The target is a glutaredoxin family protein from Gammaproteobacteria.

Target sequence: MTRRLTVYVRSGCHLCDDMLQALAEWRSQRAFELDVVDILGKPELESAWGTKIPVLAAEGREICHYYLDPLALEQYIGSA

Starting design, a nanobody, numbered straight along the chain like the target: EVQLVESGGGLVQAGGSLRLSCVASGITVEDSALAWYRQPPGNERDWVATIFKDLISYADSVKGRFTVSRDNAKNTLYLQMNSLEPEDTATYYCWDLSNAIWGQGTLVTVSS

The two are predicted to dock like this:
């Protein structure tokens, strides 16, 4: 079963570039689906995630923020 | 249905330049998270670059030499490759991060 992750980002965010790069590299080696969501102009998302951008999440729960946590991601994907 | 079609590959001498194209359908390149990958002969697929809106990232091996851009009117993603080296020889793929869709690839051969 392929896992679906969401990464919340904002335009002009340096750390978001790093997170997207890391996720792209992981997808070359692991199967998962990824939704990339810009939170700009979405008050619900800005309220939930705006101070923690970038946030990698699944099923409404945070996996990591600021930097990709390989152990947390592997634990989530492997728990299937 | 999402489809990605790469083109622009070919034989080029070291130090030369080449621009690859990825024409998309079923998505809008302006609003999509897209990436370029490459697979050198006999090796695994390596990440090259990612673009989402104004967020653009490059692999260290291509920084300063490769540039990603879009033409929203043609719904096309580009990879401008300058100062090409023999180790850049690979089949280049574009990829839609959200839908996990690969193109068919376009071969770039860099000779010394």
């Amino acid at each position: 079963m392929t896992r679906r992750l969401t990464v919340y980002v904002r335009s002009g965010c340096h750390l978001c570039d790093d997170m997207l790069q890391a996720l792209a590299e992981w997808r070359s080696q692991r199967a998962f689906e990824l939704d990339v969501v810009d939170i700009l102009g979405k008050p619900e998302l800005e309220s939930a995630w705006g101070t923690k951008i970038p946030v990698l999440a699944a099923e409404g729960r945070e996996i990591c923020h600021y930097y990709l946590d390989p152990l947390a991601l592997e634990q989530y994907i492997g728990s299937a | 249905e999402v489809q990605l079609v790469e083109s622009g590959g070919g034989l080029v001498q070291a130090g030369g330049s080449l621009r690859l194209s990825c024409v998309a359908s079923g998505i809008t390149v302006e609003d999509s998270a897209l990436a370029w990958y490459r697979q050198p002969p006999g090796n695994e697929r390596d990440w090259v670059a990612t673009i989402f809106k104004d967020l653009i990232s490059y692999a260290d091996s291509v920084k300063g030499r490769f540039t990603v851009s879009r033409d929203n009117a043609k719904n096309t993603l580009y990879l401008q490759m300058n100062s090409l080296e023999p180790e850049d020889t690979a089949t280049y793929y574009c990829w839609d991060l959200s839908n996990a869709i690969w193109g068919q690839g376009t071969l770039v051969t860099v000779s010394s």

Every structure and every effect described here is computed, not measured: the effects rest on how a structure prediction model rates the interface.

Problem: The starting design is the first running best. Leu55 sits in CDR2, one of the nanobody's three binding loops. Assess whether the Leu55 to Ser variant is likely to gain or lose affinity for the target.

Solution: Likely to lose affinity. Neither the running best nor the variant settles into a dependable predicted pose, so no contact can be read at residue 55. Ser is smaller and more polar than Leu, so the swap probably gives up greasy surface that could be buried. The starting design remains the running best.

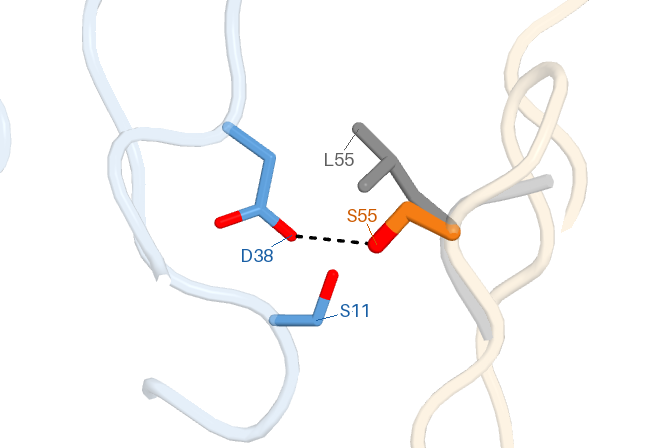
Close-up of Leu55 to Ser, with the old side chain in gray, the new one in orange and target residues Ser11 and Asp38 in blue; the old binder is laid onto the new pose. The close-ups each come from a single predicted structure, whose polar contacts are dashed; only those that persist from model to model count as bonds in the text.

Problem: Ser98 lies in CDR3. Could swapping Ser98 to Gly boost the binder's affinity for the target?

Solution: No, the swap is predicted to weaken binding. The pose is uncertain before and after, so the loss can't be tied to a contact. Gly removes the hydroxyl group and leaves the backbone more flexible, which may make the loop harder to hold in a binding shape. Ser98 stays.

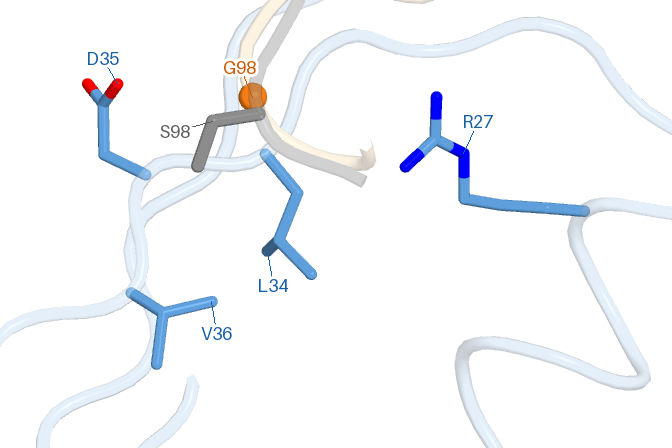
Close-up of Ser98 to Gly, with target residues Arg27, Leu34, Asp35 and Val36.

Problem: Ala33 is a small residue in CDR1. I need a binder at least as good as the running best. Does the Ala33 to Leu variant clear that bar?

Solution: No, it is predicted to fall short. No reliable contacts can be listed for either side chain. Leu is much bulkier than Ala, and the extra size may not fit here. The running best keeps Ala33.

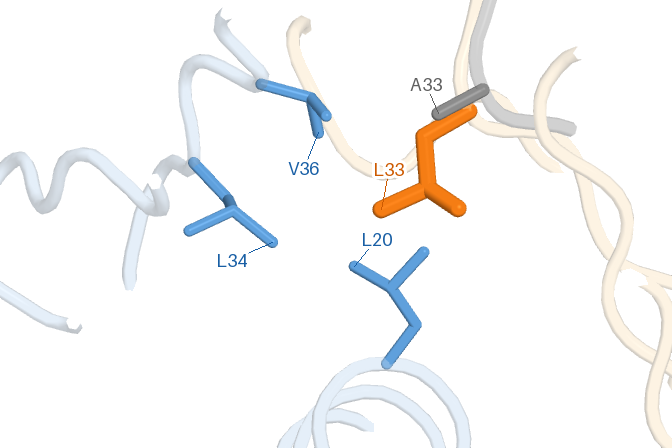
Close-up of Ala33 to Leu, with target residues Leu20, Leu34 and Val36.

Problem: Ile56 follows Leu55 in CDR2. Does the Ile56 to Pro variant hold on to the target more tightly?

Solution: Seemingly not; its predicted grip loosens. With no trustworthy pose for either design, contacts offer no explanation. Pro stiffens the backbone and can't donate a backbone hydrogen bond, so it may push the loop out of a useful shape. Ile56 is kept.

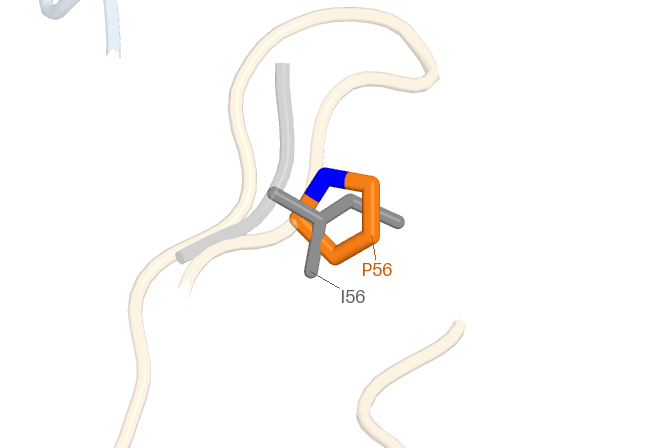
Close-up of Ile56 to Pro, with the old binder laid onto the new pose and no target residue near enough to be drawn.

Problem: Three CDR1 swaps arrive together: Glu30 to Ser, Ser32 to Ala and Ala33 to Leu. Assess whether this variant is likely to gain or lose affinity for the target.

Solution: Likely to lose affinity. The predicted pose is still too unsure to show what any of the three residues does. Leu33 also does worse by itself, so its bulk may contribute again, but the shares of Ser30 and Ala32 can't be separated. None of the swaps is carried forward.

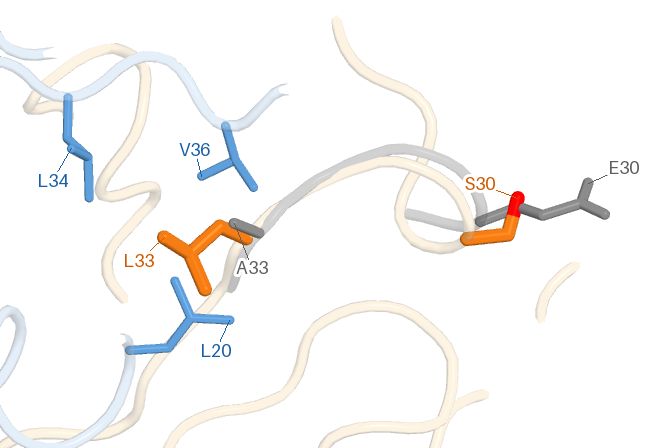
Close-up of Ala33 to Leu and Glu30 to Ser, with target residues Leu20, Leu34 and Val36.

Problem: Ser57 sits towards the end of CDR2. Could swapping Ser57 to Thr boost the binder's affinity?

Solution: No, a loss of affinity is predicted. This is a gentle change, since Thr keeps the hydroxyl and adds only a methyl group. No firm contact is predicted for either residue, so the reason for the loss stays open. Ser57 remains.

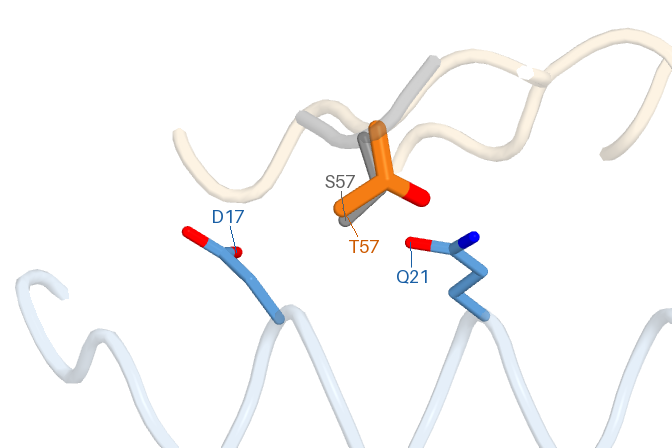
Close-up of Ser57 to Thr, with target residues Asp17 and Gln21.

Problem: Three CDR2 swaps come as a set: Phe52 to Trp, Ile56 to Asn and Ser57 to Asn. I need a binder at least as good as the running best. Does this variant clear that bar?

Solution: No, it is expected to fall short. Neither design has a pose clear enough to assign contacts. The set enlarges one aromatic side chain and replaces greasy Ile with polar Asn; either change could hurt, and nothing here isolates them. The running best is unchanged.

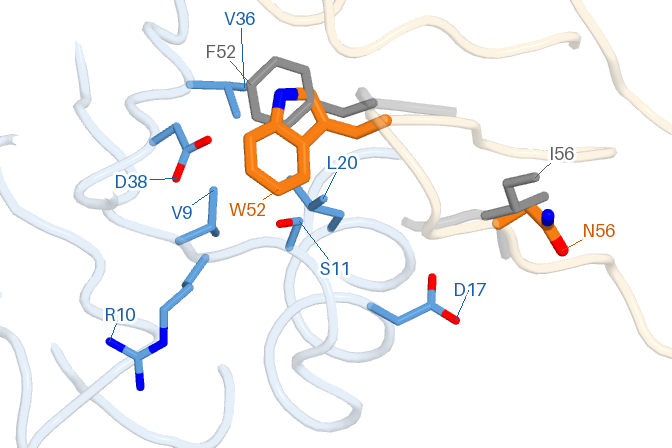
Close-up of Phe52 to Trp and Ile56 to Asn, with target residues Val9, Arg10, Ser11, Asp17, Leu20, Val36 and Asp38.

Problem: Asp54 is an acidic residue in CDR2. Does the Asp54 to Glu variant hold on to the target more tightly?

Solution: Seemingly not; its predicted grip loosens. Contacts are unresolved on both sides of the swap. Glu keeps the negative charge but carries it on a longer side chain, so reach may matter more here than charge. Asp54 stays in place.

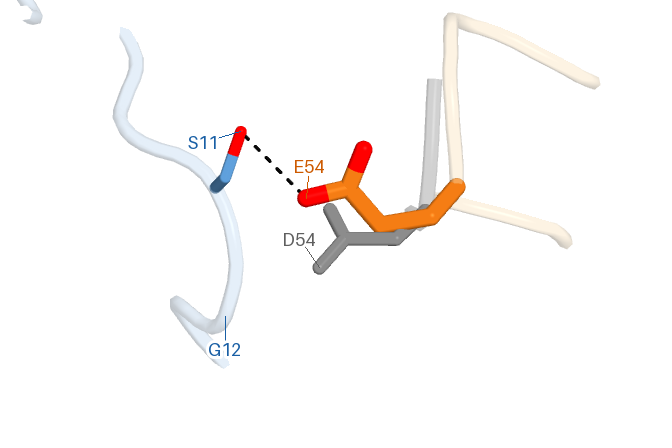
Close-up of Asp54 to Glu, with target residues Ser11 and Gly12.

Problem: This design combines Phe52 to Leu and Asp54 to Asn in CDR2 with Ser98 to Asn in CDR3. Assess whether it is likely to gain or lose affinity for the target.

Solution: Likely to lose affinity. With the pose still undetermined, no contact separates the three effects. Together they remove an aromatic ring, a negative charge and a small hydroxyl side chain, and any of these losses may count. All three original residues are retained.

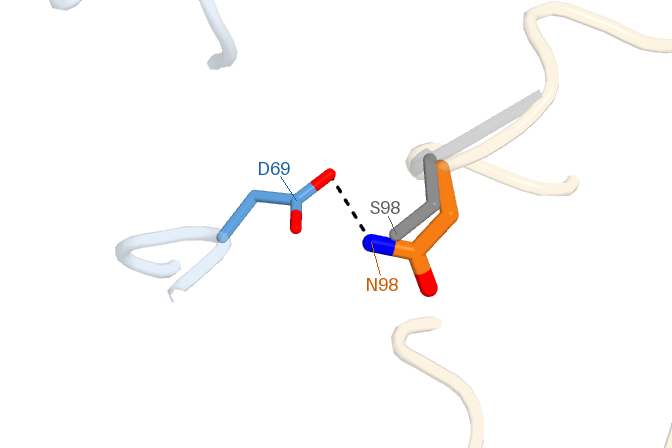
Close-up of Ser98 to Asn, with the old binder laid onto the new pose and target residue Asp69.

Problem: Trp95 opens CDR3. Could swapping Trp95 to Gln boost the binder's affinity?

Solution: Yes, a gain in affinity is predicted. The running best has no dependable contact at this position, whereas Gln95 is predicted to graze the target's Arg27. That touch is slight, so it explains little alone. A smaller, polar side chain probably suits the neighbourhood of a charged Arg better than a bulky Trp. Gln95 is carried forward in a new running best.

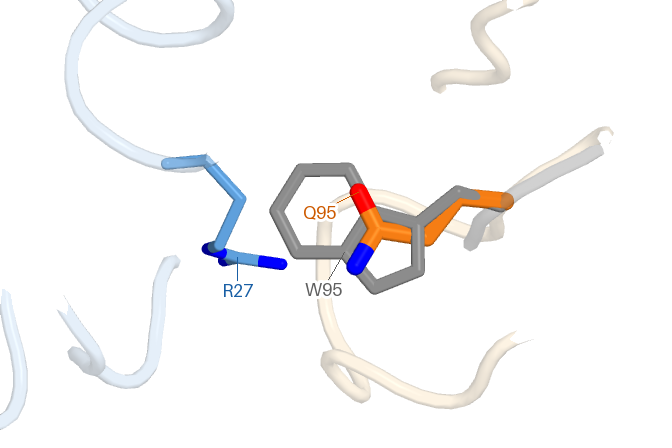
Close-up of Trp95 to Gln, with target residue Arg27.

Problem: Asn99 is further along CDR3 and makes no lasting contact with the target. I need a binder at least as good as the running best. Does the Asn99 to Tyr variant clear that bar?

Solution: Yes, and by a large predicted margin it surpasses it. The backbone of Tyr99 now hydrogen-bonds to the target's Arg27. Elsewhere, binder Glu44 packs against target Gln29, and the backbone of binder Arg45 hydrogen-bonds to target Ser28 and Gln29. No steady contact is listed for the Tyr ring itself, so its benefit may be indirect, through a better-settled pose. Tyr99 joins Gln95 in the running best.

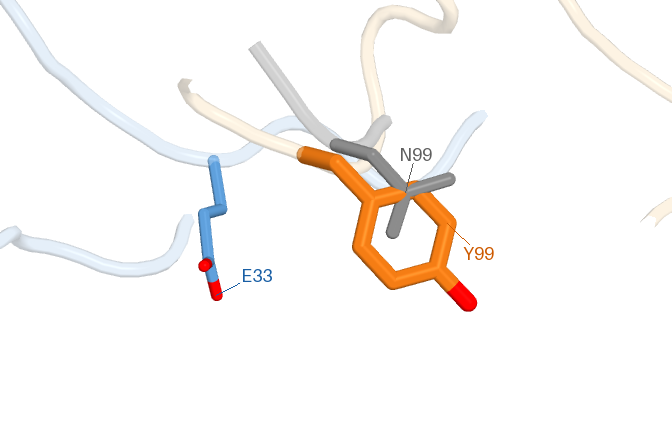
Close-up of Asn99 to Tyr, with target residue Glu33.

Problem: Three swaps are made at once: Leu55 to Phe in CDR2, and Leu97 to Phe and Ala100 to Thr in CDR3. Does this variant hold on to the target more tightly?

Solution: Seemingly yes; a plain gain is predicted. Leu55 packs on the target's Val9, Asp17 and Leu20; Phe55 covers Val9, Arg10, Ser11, Cys16 and Leu20. At 97, the backbone hydrogen bonds to Arg27 and Leu34 survive, while packing shifts from Arg27 and Leu34 to Ala24, Leu34 and Val36. Ala100 has only light contact, but Thr100 packs on Thr2, Ala31, Phe32 and Glu33.

There is a price: binder Phe52 leaves Val9, and Asp54 loses its packing on Ser11 and its hydrogen bond to the Gly12 backbone. The larger side chains probably bury more surface overall, though no single swap can take the credit. All three are carried forward.

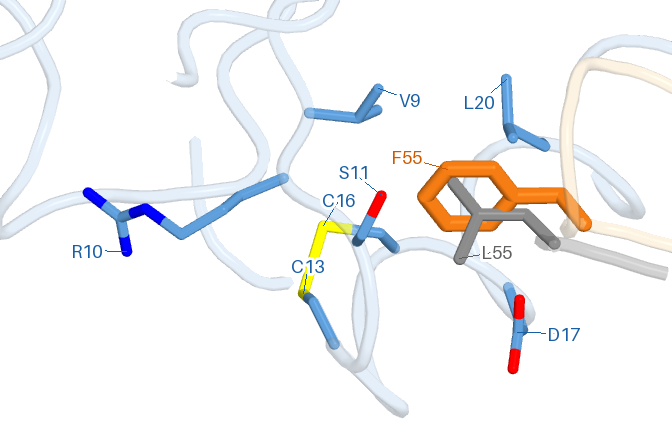
Close-up of Leu55 to Phe, with target residues Val9, Arg10, Ser11, Cys13, Cys16, Asp17 and Leu20.

Problem: The next design changes Phe52 to Val and Phe55 to Lys in CDR2, and Thr100 to Leu in CDR3. Assess whether it is likely to gain or lose affinity for the target.

Solution: Likely to lose affinity, and heavily. In the running best, Phe52 packs on the target's Val36 and Asp38, Phe55 on its Val9 to Leu20 patch, and Thr100 on Thr2, Ala31, Phe32 and Glu33. With the swaps, the predicted pose is no longer dependable. Lys55 would bring a positive charge to a largely greasy patch that also holds Arg10, a plausible but unisolated cause. The running best stands.

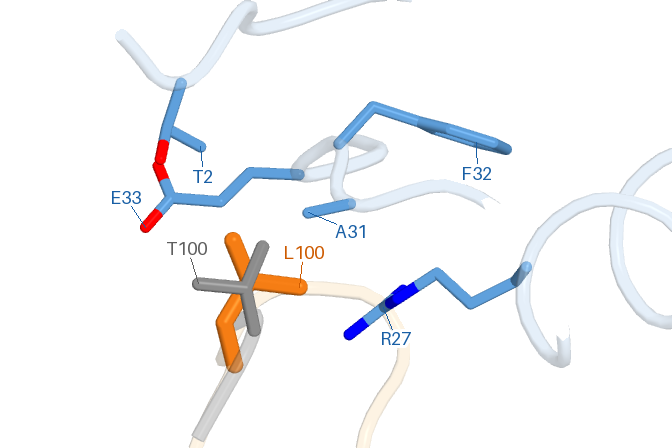
Close-up of Thr100 to Leu, with target residues Thr2, Arg27, Ala31, Phe32 and Glu33.

Problem: Asp96 sits in CDR3, where its backbone hydrogen-bonds to the target's Arg27. Could swapping Asp96 to Leu boost the binder's affinity?

Solution: No, a large loss of affinity is predicted. Leu96 has no steady contact with the target, and the whole predicted pose changes. The bond to Arg27 comes from the backbone, but the acidic side chain may still help by placing negative charge near that positive residue. Asp96 is kept.

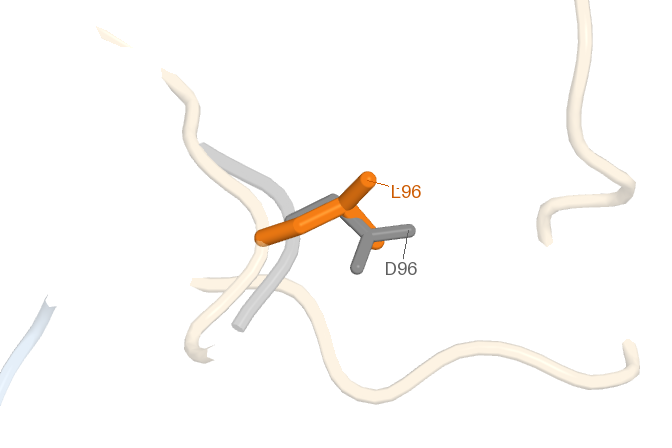
Close-up of Asp96 to Leu, with the old binder laid onto the new pose and no target residue near enough to be drawn.

Problem: Phe55 packs on the target's Val9, Arg10, Ser11, Cys16 and Leu20. I need a binder at least as good as the running best. Does the Phe55 to Ile variant clear that bar?

Solution: Yes, it is predicted to match it. Ile55 keeps only the packing on Leu20, while binder Phe52 gains contact with Val9. That new contact may offset part of what the smaller side chain gives up. A tie brings no improvement, so Phe55 stays in the running best.

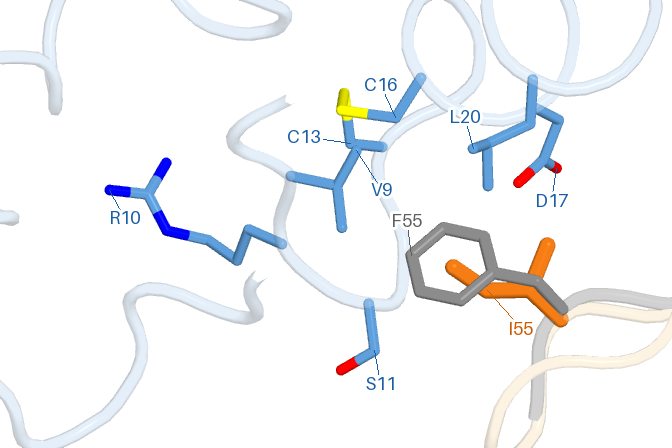
Close-up of Phe55 to Ile, with target residues Val9, Arg10, Ser11, Cys13, Cys16, Asp17 and Leu20.

Problem: Asp96 is changed again, this time to a smaller greasy residue. Does the Asp96 to Val variant hold on to the target more tightly?

Solution: Seemingly not; its predicted grip loosens greatly. The backbone hydrogen bond to Arg27 disappears, Val96 finds no steady contact, and the pose shifts. Val, like Leu, lacks the negative charge of Asp, which may be what this position needs. Asp96 remains.

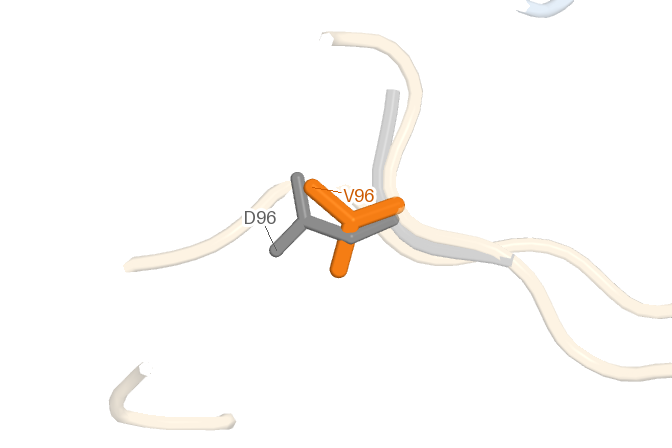
Close-up of Asp96 to Val, with the old binder laid onto the new pose and no target residue near enough to be drawn.

Problem: Val29 lies in CDR1 and has no steady contact with the target. Assess whether the Val29 to Ile variant is likely to gain or lose affinity.

Solution: Likely neither; affinity probably holds. Ile29 makes no steady contact either. The swap adds just one carbon to a greasy side chain away from the interface, so a small effect is unsurprising. Val29 is kept.

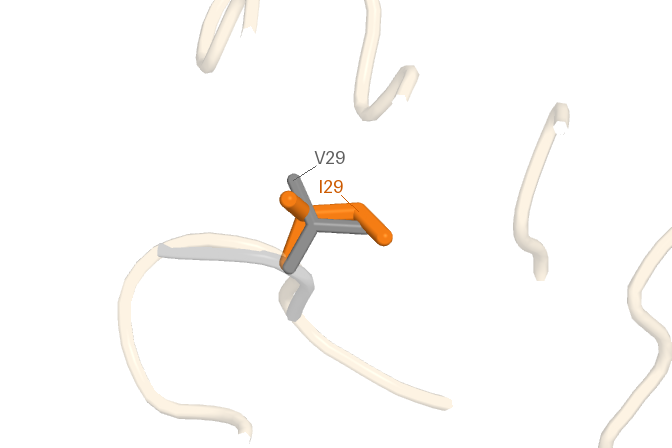
Close-up of Val29 to Ile, with no target residue near enough to be drawn.

The overall best is the design carrying Gln95, Tyr99, Phe55, Phe97 and Thr100, predicted to be far better than the starting design.

Final design: EVQLVESGGGLVQAGGSLRLSCVASGITVEDSALAWYRQPPGNERDWVATIFKDFISYADSVKGRFTVSRDNAKNTLYLQMNSLEPEDTATYYCQDFSYTIWGQGTLVTVSS

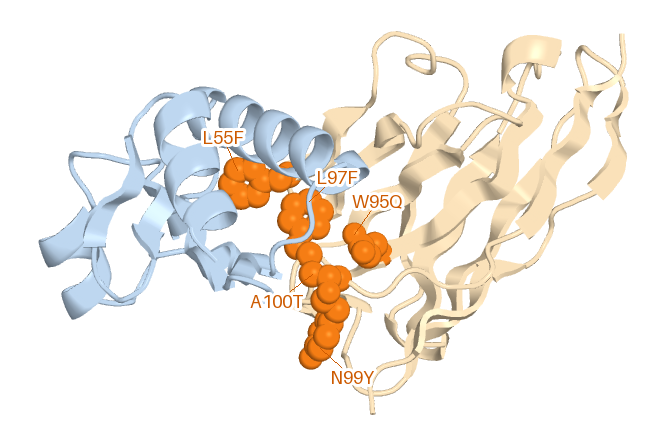
The whole final complex, with the target in pale blue, the binder in pale orange and the side chains that differ from the start as orange spheres.

The predictions favor a binder whose CDR3 lines up with the target's Arg27 and Leu34. Asp96 is the clearest requirement: both greasy replacements cost heavily. Gln95, whose side chain hydrogen-bonds to Arg27 in the final design, is favored over Trp, and Tyr99 strongly over Asn. Ser98 should stay small and polar; its side chain reaches Asp35 and the Leu34 backbone, and Gly does worse. Phe97 and Thr100 fill their surroundings well, but their separate value is untested.

In CDR2, position 55 wants a greasy side chain against Leu20. Phe and Ile are predicted to tie, Ser does worse than Leu, and Lys appears only within a failed group. Asp54 hydrogen-bonds to Ser11, and lengthening it to Glu is disfavored. Phe52 packs on Val36 and Asp38, and every group that replaces it loses. Lys53, never varied, forms a salt bridge with Asp38.

In CDR1, Ala33 should stay small beside Val36. Avoid greasy swaps at 96, extra bulk at 33 and Pro at 56. Lessons drawn before a dependable pose appears, including those at 33, 54, 56 and 98, deserve the most caution.